# Fitting a minibinder to an Actinomycetota cupin

We started with a helical minibinder of 79 residues, set against a cupin from Actinomycetota. All the structures and outcomes here came from computational predictions evaluated at the interface, and none was measured.

The target: MTITSAEGTEAIHKAADDLPWAEMGGGNKLRLLQVNEREGLWIIENIFMAGFAVQQHRHTGPVWGYTVSGAWKYKEYDYVNRAGSFLYEPAGSIHTLTCIEDNTQVWFHMYGCNLNLDDSGNITSVSDGAGTLQAYLAMCEAQGLGVPNVIIN

The starting design: MSLEQLAVKIFLLMFEQNFDKDVVVAVFAHLLGVDTSEIAEMYDDVSDISENKGKDSSEIYKLVKKYIKKILKEKEKKQ

The two are predicted to dock like this:
């Protein structure tokens, strides 16, 4: 189990290579940087390939998105996120992610949960930081990446 | 959380976020300690229902739970 305790006032640093990229398939990747279950905080980073899409969902808390490279958008809006883009998603927002360019890299800073929605708008499942942590740990183990050093507080 | 509950949660997360079949199968075969063929069967049935009833049918949850219960029971008998 990876532990980096966030106790006291000491800053915690992760170098670019400190957390492995787990494969989602087709070149798409995920890594988890931090989880604080009590506060509902989870910070993830993705690499997406062109054509990748995420199921429509509603966020229960706010989300901030920072695009490092590439291009991606929400189907619901006309704007495109590119390198340097800052995205703020208010609590309650609904969107459907699609990726436009290969090797699009995005940071997501999230509070709360993703309520995954079916075509009728009914909630079918919930994605949160705790579940994502367990999935990431399982992926890393199965893919021979070792135990990732995620910040857990 | 029991292994059953955890496996269901992770499977739904990976399926809903469009993880490739090969990745899902490998992770779950490892997670549950079973042959990849058992996981592949579950994945195929879930995928078929998703295509026929839409990706987000509550039937998907029930099927995943049923399969994981069965897989864990069968693994227990082989030990």
């Amino acid at each position: 189990m990876t532990i980096t305790s966030a106790e006291g006032t000491e800053a915690i640093h992760k170098a670019a290579d400190d957390l492995p990229w787990a494969e989602m398939g087709g070149g798409n990747k995920l890594r988890l940087l931090q989880v604080n279950e009590r506060e509902g905080l989870w910070i993830i980073e993705n690499i997406f390939m062109a054509g990748f899409a995420v199921q429509q969902h509603r966020h229960t808390g706010p989300v901030w998105g920072y695009t490092v490279s590439g291009a991606w958008k929400y189907k619901e809006y006309d704007y495109v996120n590119r390198a340097g883009s800052f995205l703020y998603e208010p609590a309650g927002s609904i969107h459907t992610l699609t990726c436009i360019e290969d090797n699009t890299q995005v940071w997501f800073h999230m509070y709360g949960c993703n309520l995954n929605l079916d075509d009728s708008g009914n909630i079918t499942s919930v994605s949160d930081g705790a579940g994502t942590l367990q999935a990431y740990l399982a992926m890393c183990e199965a893919q021979g990446l070792g135990v990732p050093n995620v910040i857990i507080n | 959380m029991s292994l059953e509950q955890l496996a269901v949660k992770i499977f739904l997360l990976m399926f809903e976020q469009n993880f490739d079949k090969d990745v899902v199968v490998a992770v779950f075969a490892h997670l549950l300690g079973v042959d990849t063929s058992e996981i592949a069967e579950m994945y195929d049935d879930v995928s078929d229902i998703s295509e026929n009833k839409g990706k987000d049918s509550s039937e998907i949850y029930k099927l995943v739970k049923k399969y994981i219960k069965k897989i864990l029971k069968e693994k227990e008998k082989k030990q």

The binder's first two helices lay against a helical stretch of the target. On the first, Leu6, Ile10 and Met14 covered target Gln134, Ala135 and Met139, while Lys9 formed a salt bridge with target Asp128. On the second, Val27 and His30 met target Ala138, Met139, Glu141 and Ala142. The loop between them reached the target's strands, where binder Asn18 and Asp20 hydrogen-bonded to the backbone and Phe19 rested on target Met24 and Met139.

## The first helix and its neighbors

The first candidate combined I10Q, F19Y and A26F, and its complex was predicted to be less stable than the starting one. It had no reliable pose, so its contacts could not be read. Binder Ile10 and Phe19 had both made nonpolar contacts, and burying polar groups there may have been costly, though the bulk added at position 26 could also have mattered.

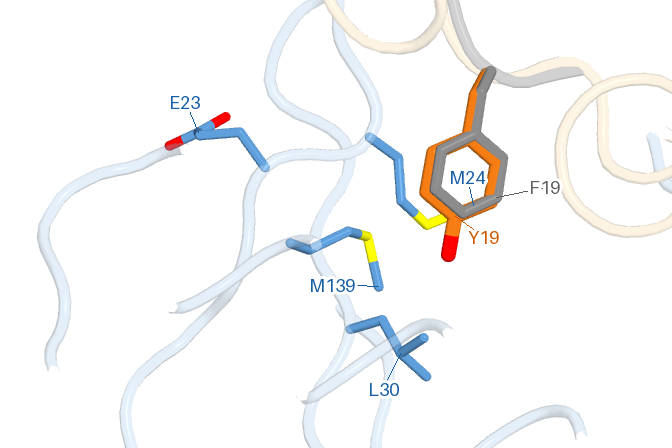
F19Y laid onto the earlier pose near target Met24, Leu30 and Met139, with the old side chain gray, the new one orange and target residues blue. Dashes in these pictures mark polar contacts in a single prediction; some don't hold up in repeat predictions, and the text doesn't count them.

The binder was next changed by L13F, and what followed was a large enhancement of predicted binding. Leucine had only grazed the target around Thr132 and Ala135. Phenylalanine settled against both and reached target Leu30, suggesting that the larger ring filled unused space. Binder Ser57 also gained a hydrogen bond to the backbone of target Ile123. This became the running best.

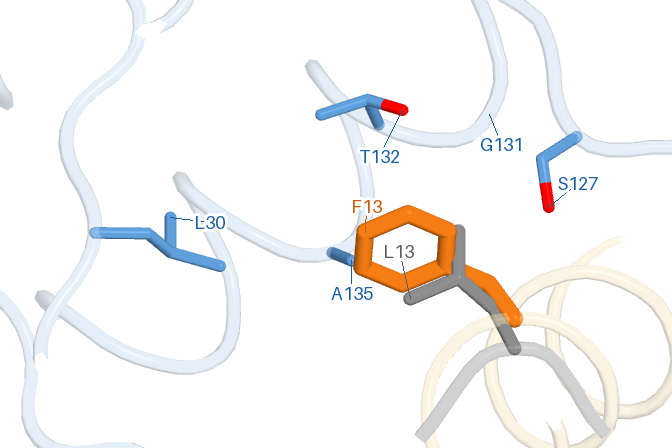
L13F among target Leu30, Thr132 and Ala135.

With N18Q and V27T, binding was expected to fall far below the running best. The longer glutamine still touched target Phe52 but lost asparagine's hydrogen bond to the Ala53 backbone. Threonine kept valine's contacts with target Ala138 and Met139, while bringing a hydroxyl to that nonpolar patch. Either replacement could have contributed.

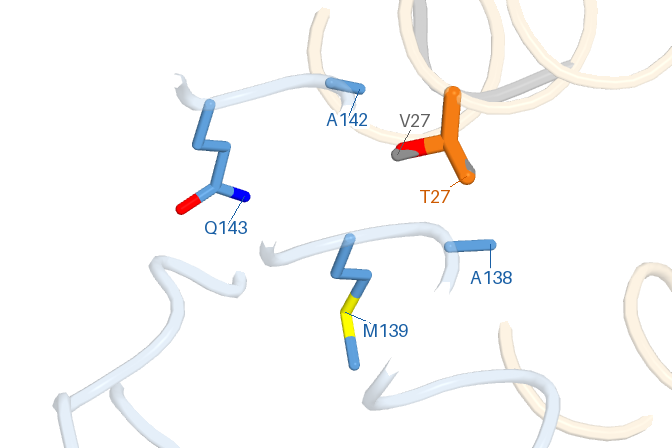
V27T beside target Ala138 and Met139.

Together, L6E, F13L and V27A sharply reduced predicted affinity, and no dependable pose emerged. Each took away nonpolar surface: from target Gln134, from the Leu30 site, and from Ala138 and Met139, respectively. The starting design had docked with Leu13, so that reversal alone was unlikely to explain the missing pose.

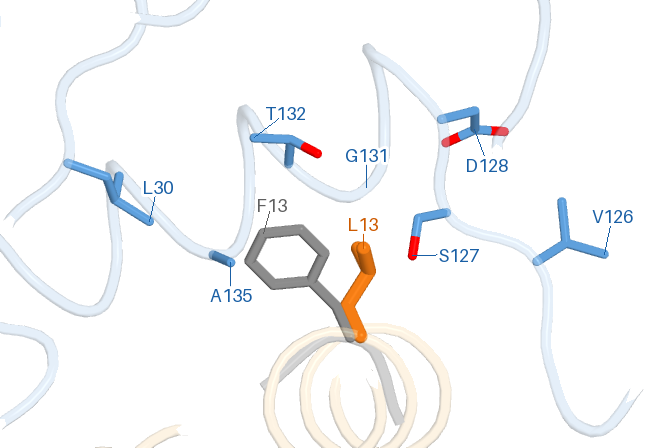
F13L laid onto the earlier pose near target Leu30, Thr132 and Ala135.

Honestly, the candidate with I10L and E16R looked like a big step backward in the prediction. Leucine kept isoleucine's contact with target Ala135 but missed Gln134. Binder Glu16 had hydrogen-bonded to target Gln55 and Thr124 and leaned on Asn116, and arginine traded all that for a bond to Ser125. Binder Phe13 also slipped off target Leu30 and Thr132, hinting at a poorer fit along the helix.

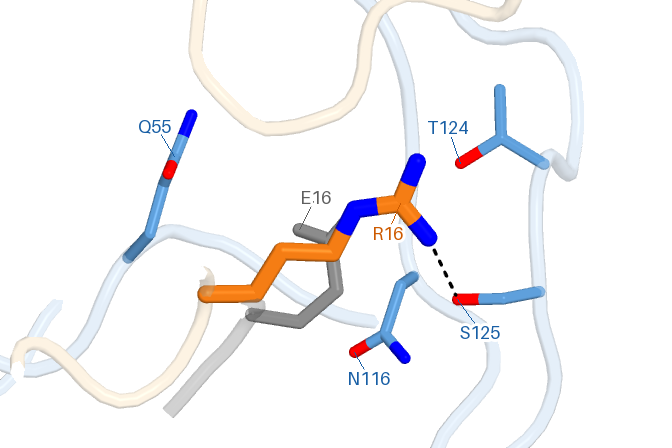
E16R near target Gln55, Asn116, Thr124 and Ser125.

## Around the connecting loop

When the binder acquired Q17N and N18G, the modelled complex was about as stable as before. Asn17 made a hydrogen bond to target Ser127, which glutamine had only brushed. Glycine gave up the bond to target Ala53 and most of the contact with Phe52. Gain and loss may have cancelled, and the Ala53 bond appeared dispensable in this setting. The running best stayed.

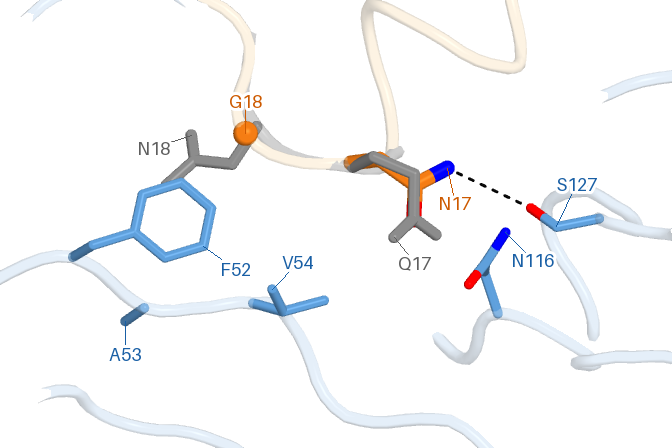
Q17N and N18G near target Phe52, Ala53 and Ser127.

Then came I10Q with F13Y, and predicted binding was severely impaired, with no trustworthy pose. Both replacements put polar groups where hydrocarbon side chains had covered target Ala135 and its neighbors. Such groups pay to shed water unless they find a partner. This was the second candidate with Gln10 to lose its pose, although neither isolated that replacement.

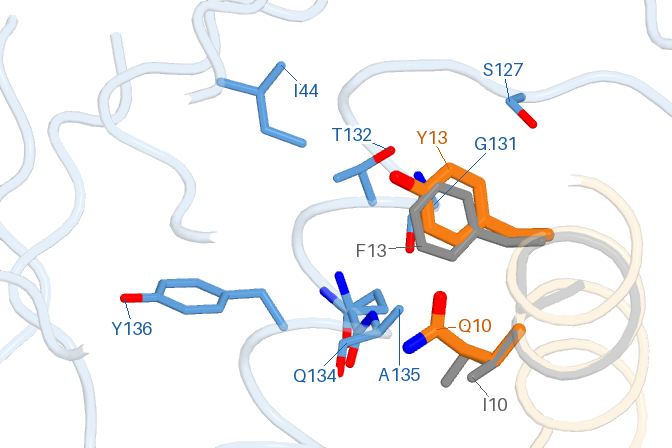
F13Y and I10Q laid onto the earlier pose near target Thr132, Gln134 and Ala135.

For L12T, E16L and F19I together, binding was expected to decrease. Thr12 drew back from target Ser125. Leu16 still touched target Asn116, but its side chain could not make glutamate's hydrogen bonds. Ile19 held target Met24 and Met139 while losing Leu30. Several modest losses may have added up.

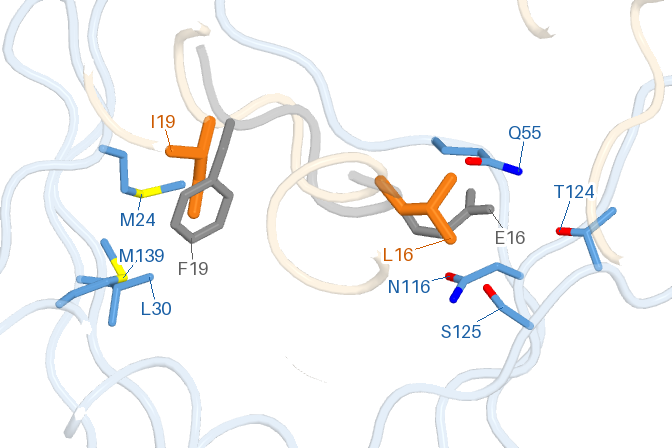
E16L and F19I near target Met24, Leu30, Asn116 and Met139.

The K55E replacement was essentially neutral for predicted affinity. In a later loop of the binder, lysine had only skimmed target Asp118 and Thr124, and glutamate made no lasting contact. The position was probably too peripheral for its charge to matter, and the replacement was not kept.

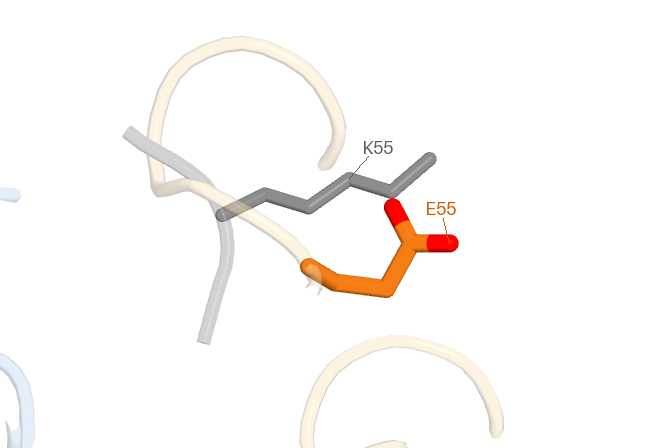
K55E, with no target residue close enough to be drawn.

## Along the target's helical face

On its own, V27T looked like a step backward in the model. Threonine is about the size of valine and still sat on target Ala138 and Met139, so its polarity was a plausible cost in this background. Farther away, binder Phe13 lost target Leu30 and binder Leu12 lost target Ser125, although binder Met14 gained a contact with target Met139.

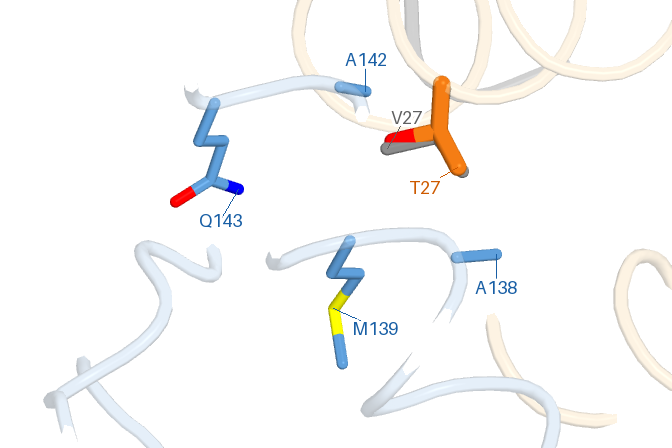
V27T against target Ala138 and Met139.

With L6R, the complex was predicted to be much less stable. Leucine had lain against target Gln134, whereas arginine hydrogen-bonded to it, and binder Leu12 lost its contact with target Ser125. Glutamine has a nonpolar stem beneath its amide, and covering that stem may have been worth more than a new hydrogen bond.

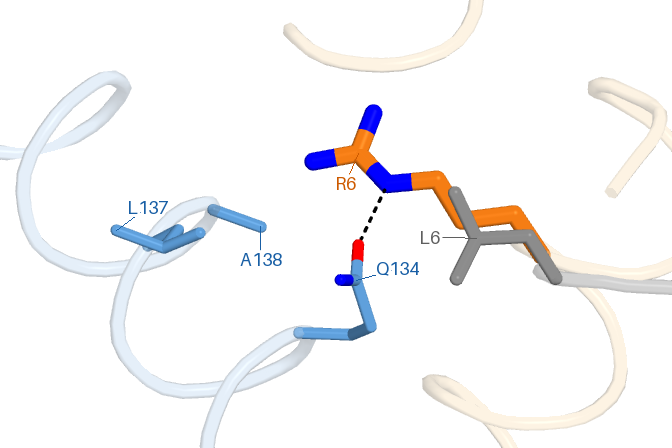
L6R near target Gln134, Leu137 and Ala138.

The next candidate carried D20A, A26K and V27T, and predicted binding was enhanced. Ala20 kept the backbone-to-backbone hydrogen bond with target Met24 and the contact with Gly25, giving up aspartate's bond to Gly26. Lys26 rested on target Ala142, which alanine had hardly reached, and Thr27 stayed on target Ala138 and Met139. Since V27T alone had been unfavorable, the gain presumably depended on one or both of its companions. All three entered the running best.

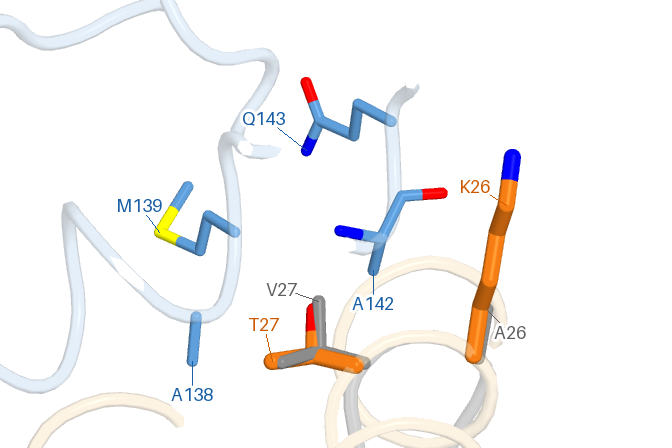
V27T and A26K near target Ala138, Met139 and Ala142.

Once K26V was introduced, binding was expected to drop far below the new running best. Valine scarcely reached target Ala142, and binder Phe19 lost target Leu30. This suggested that lysine's long hydrocarbon stem supplied useful contact. Valine's branched side chain is also less suited to a helix.

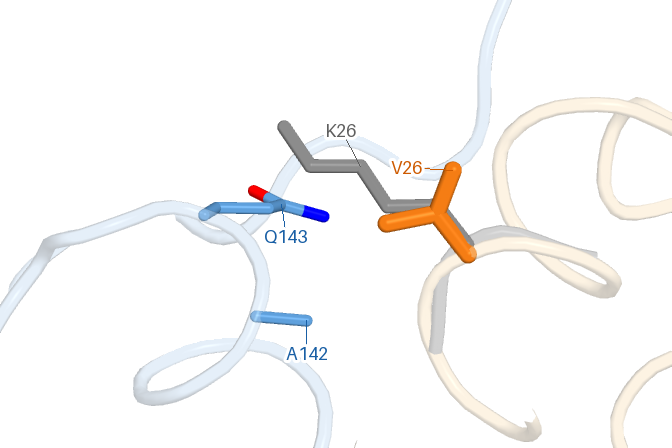
K26V near target Ala142 and Gln143.

## Where the binder met the strands

The E16N replacement left predicted affinity about unchanged. Glutamate had been touching target Gln55 and hydrogen-bonding to Thr124 and Ser125. Asparagine kept the Ser125 bond and leaned on Asn116 instead. A negative charge therefore seemed unnecessary here, but the running best retained Glu16.

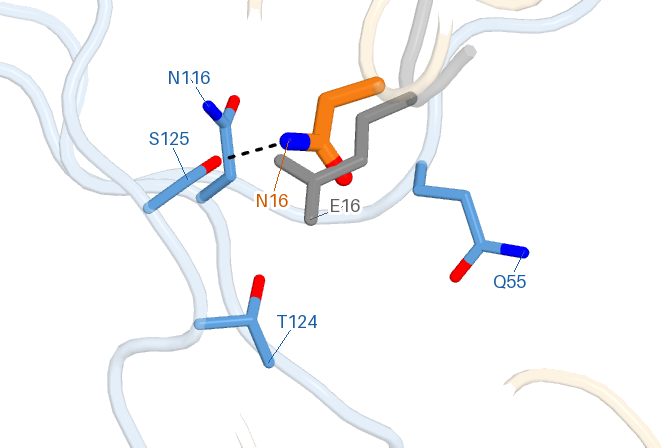
E16N among target Asn116, Thr124 and Ser125.

Frankly, the combination of K9Y, Q17G and T27Y looked like a major setback in the prediction, and it could not be placed with confidence. It removed the side chains that had made the salt bridge to target Asp128 and a hydrogen bond to Asn116. It also put a bulky ring where threonine had fitted against target Ala138 and Met139. These effects could not be separated.

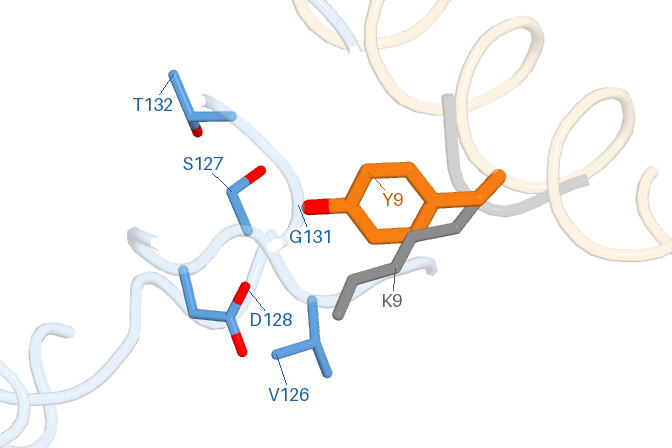
K9Y laid onto the earlier pose near target Asp128 and Gly131.

Given E16D and V23A, the computed complex was less stable. Aspartate preserved the hydrogen bonds to target Thr124 and Ser125, and alanine still touched target Met24, though binder Phe19 lost target Leu30. The smaller alanine may have covered Met24 less well, but the contacts offered no clear explanation.

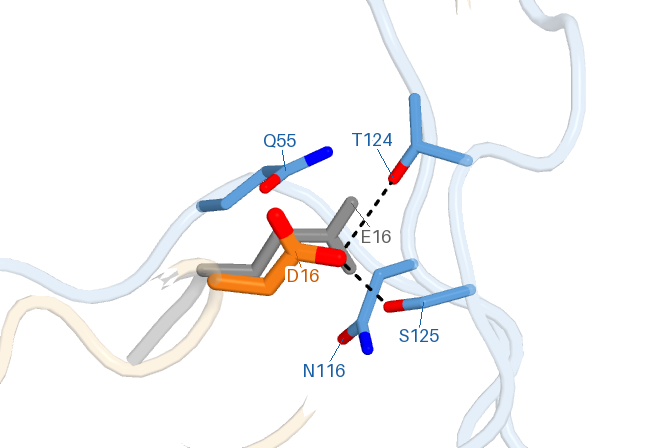
E16D near target Asn116, Thr124 and Ser125.

The binder was then changed by Q17N and F19M, and predicted binding improved. Asn17 lost glutamine's hydrogen bond to target Asn116. Met19 stayed on target Met24 and Met139 but left Leu30, which binder Phe13 now touched again. Flexible methionine may have let the nonpolar side chains settle better, though neither replacement was tested alone. Both were carried into the running best.

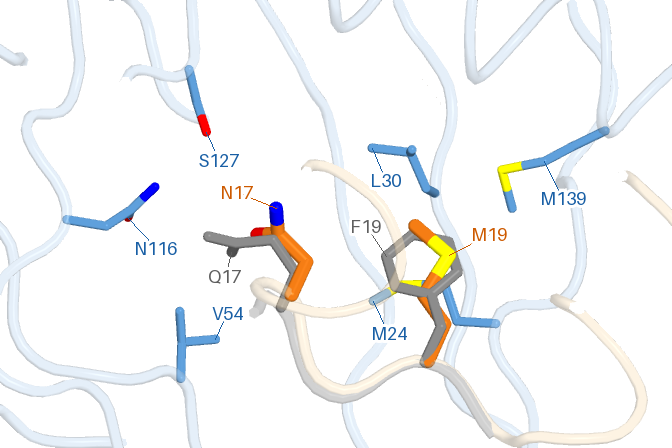
F19M and Q17N near target Met24, Leu30, Asn116 and Met139.

With A20M, binding was expected to stay level with the running best. Methionine kept the backbone hydrogen bond to target Met24 and the contact with Gly25, while binder Phe13 lost target Leu30. The longer side chain found no new partner, consistent with a position that worked mainly through its backbone. Alanine stayed.

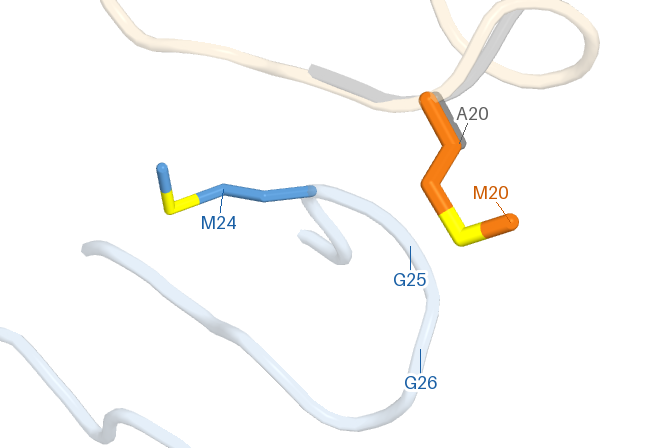
A20M beside target Met24, Gly25 and Gly26.

## The interface as a whole

The best design overall carried L13F, Q17N, F19M, D20A, A26K and V27T. It was predicted to bind far better than the starting design, and its interface was modelled with confidence.

Its sequence: MSLEQLAVKIFLFMFENNMAKDVVVKTFAHLLGVDTSEIAEMYDDVSDISENKGKDSSEIYKLVKKYIKKILKEKEKKQ

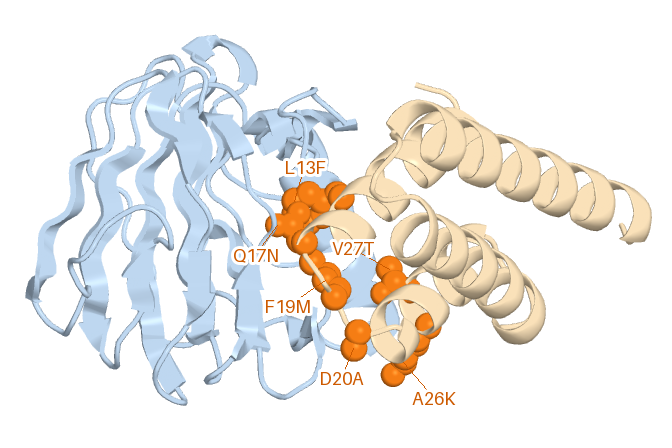
The whole final complex, with the target pale blue, the binder pale orange and side chains that differ from the start as orange spheres.

So what did this target want? The predictions favored nonpolar coverage of its helical face, with binder Leu6 and Ile10 over target Gln134 and Ala135, and Met14 on target Met139. The clearest single gain was phenylalanine at binder position 13, against target Leu30, Thr132 and Ala135. On the second helix, they favored lysine's reach at position 26 toward target Ala142 and a compact side chain at 27, where valine beat threonine in the direct comparison.

Near the strands, the favored design had a flexible, nonpolar Met19 and a Val23 on target Met24, with the backbone of binder position 20 bonded to that same residue. Position 16 accepted glutamate or asparagine, both able to hydrogen-bond. The salt bridge from binder Lys9 to target Asp128 and the bond from binder His30 to target Glu141 persisted, though neither was tested alone.

The predictions argued most directly against arginine at binder position 6 and valine at 26. With less certainty, because they came in combinations, they disfavored polar groups at 10 and 13 and bulk at 27. An added hydrogen bond was no guarantee of better predicted binding, especially when it came at the expense of close nonpolar contact.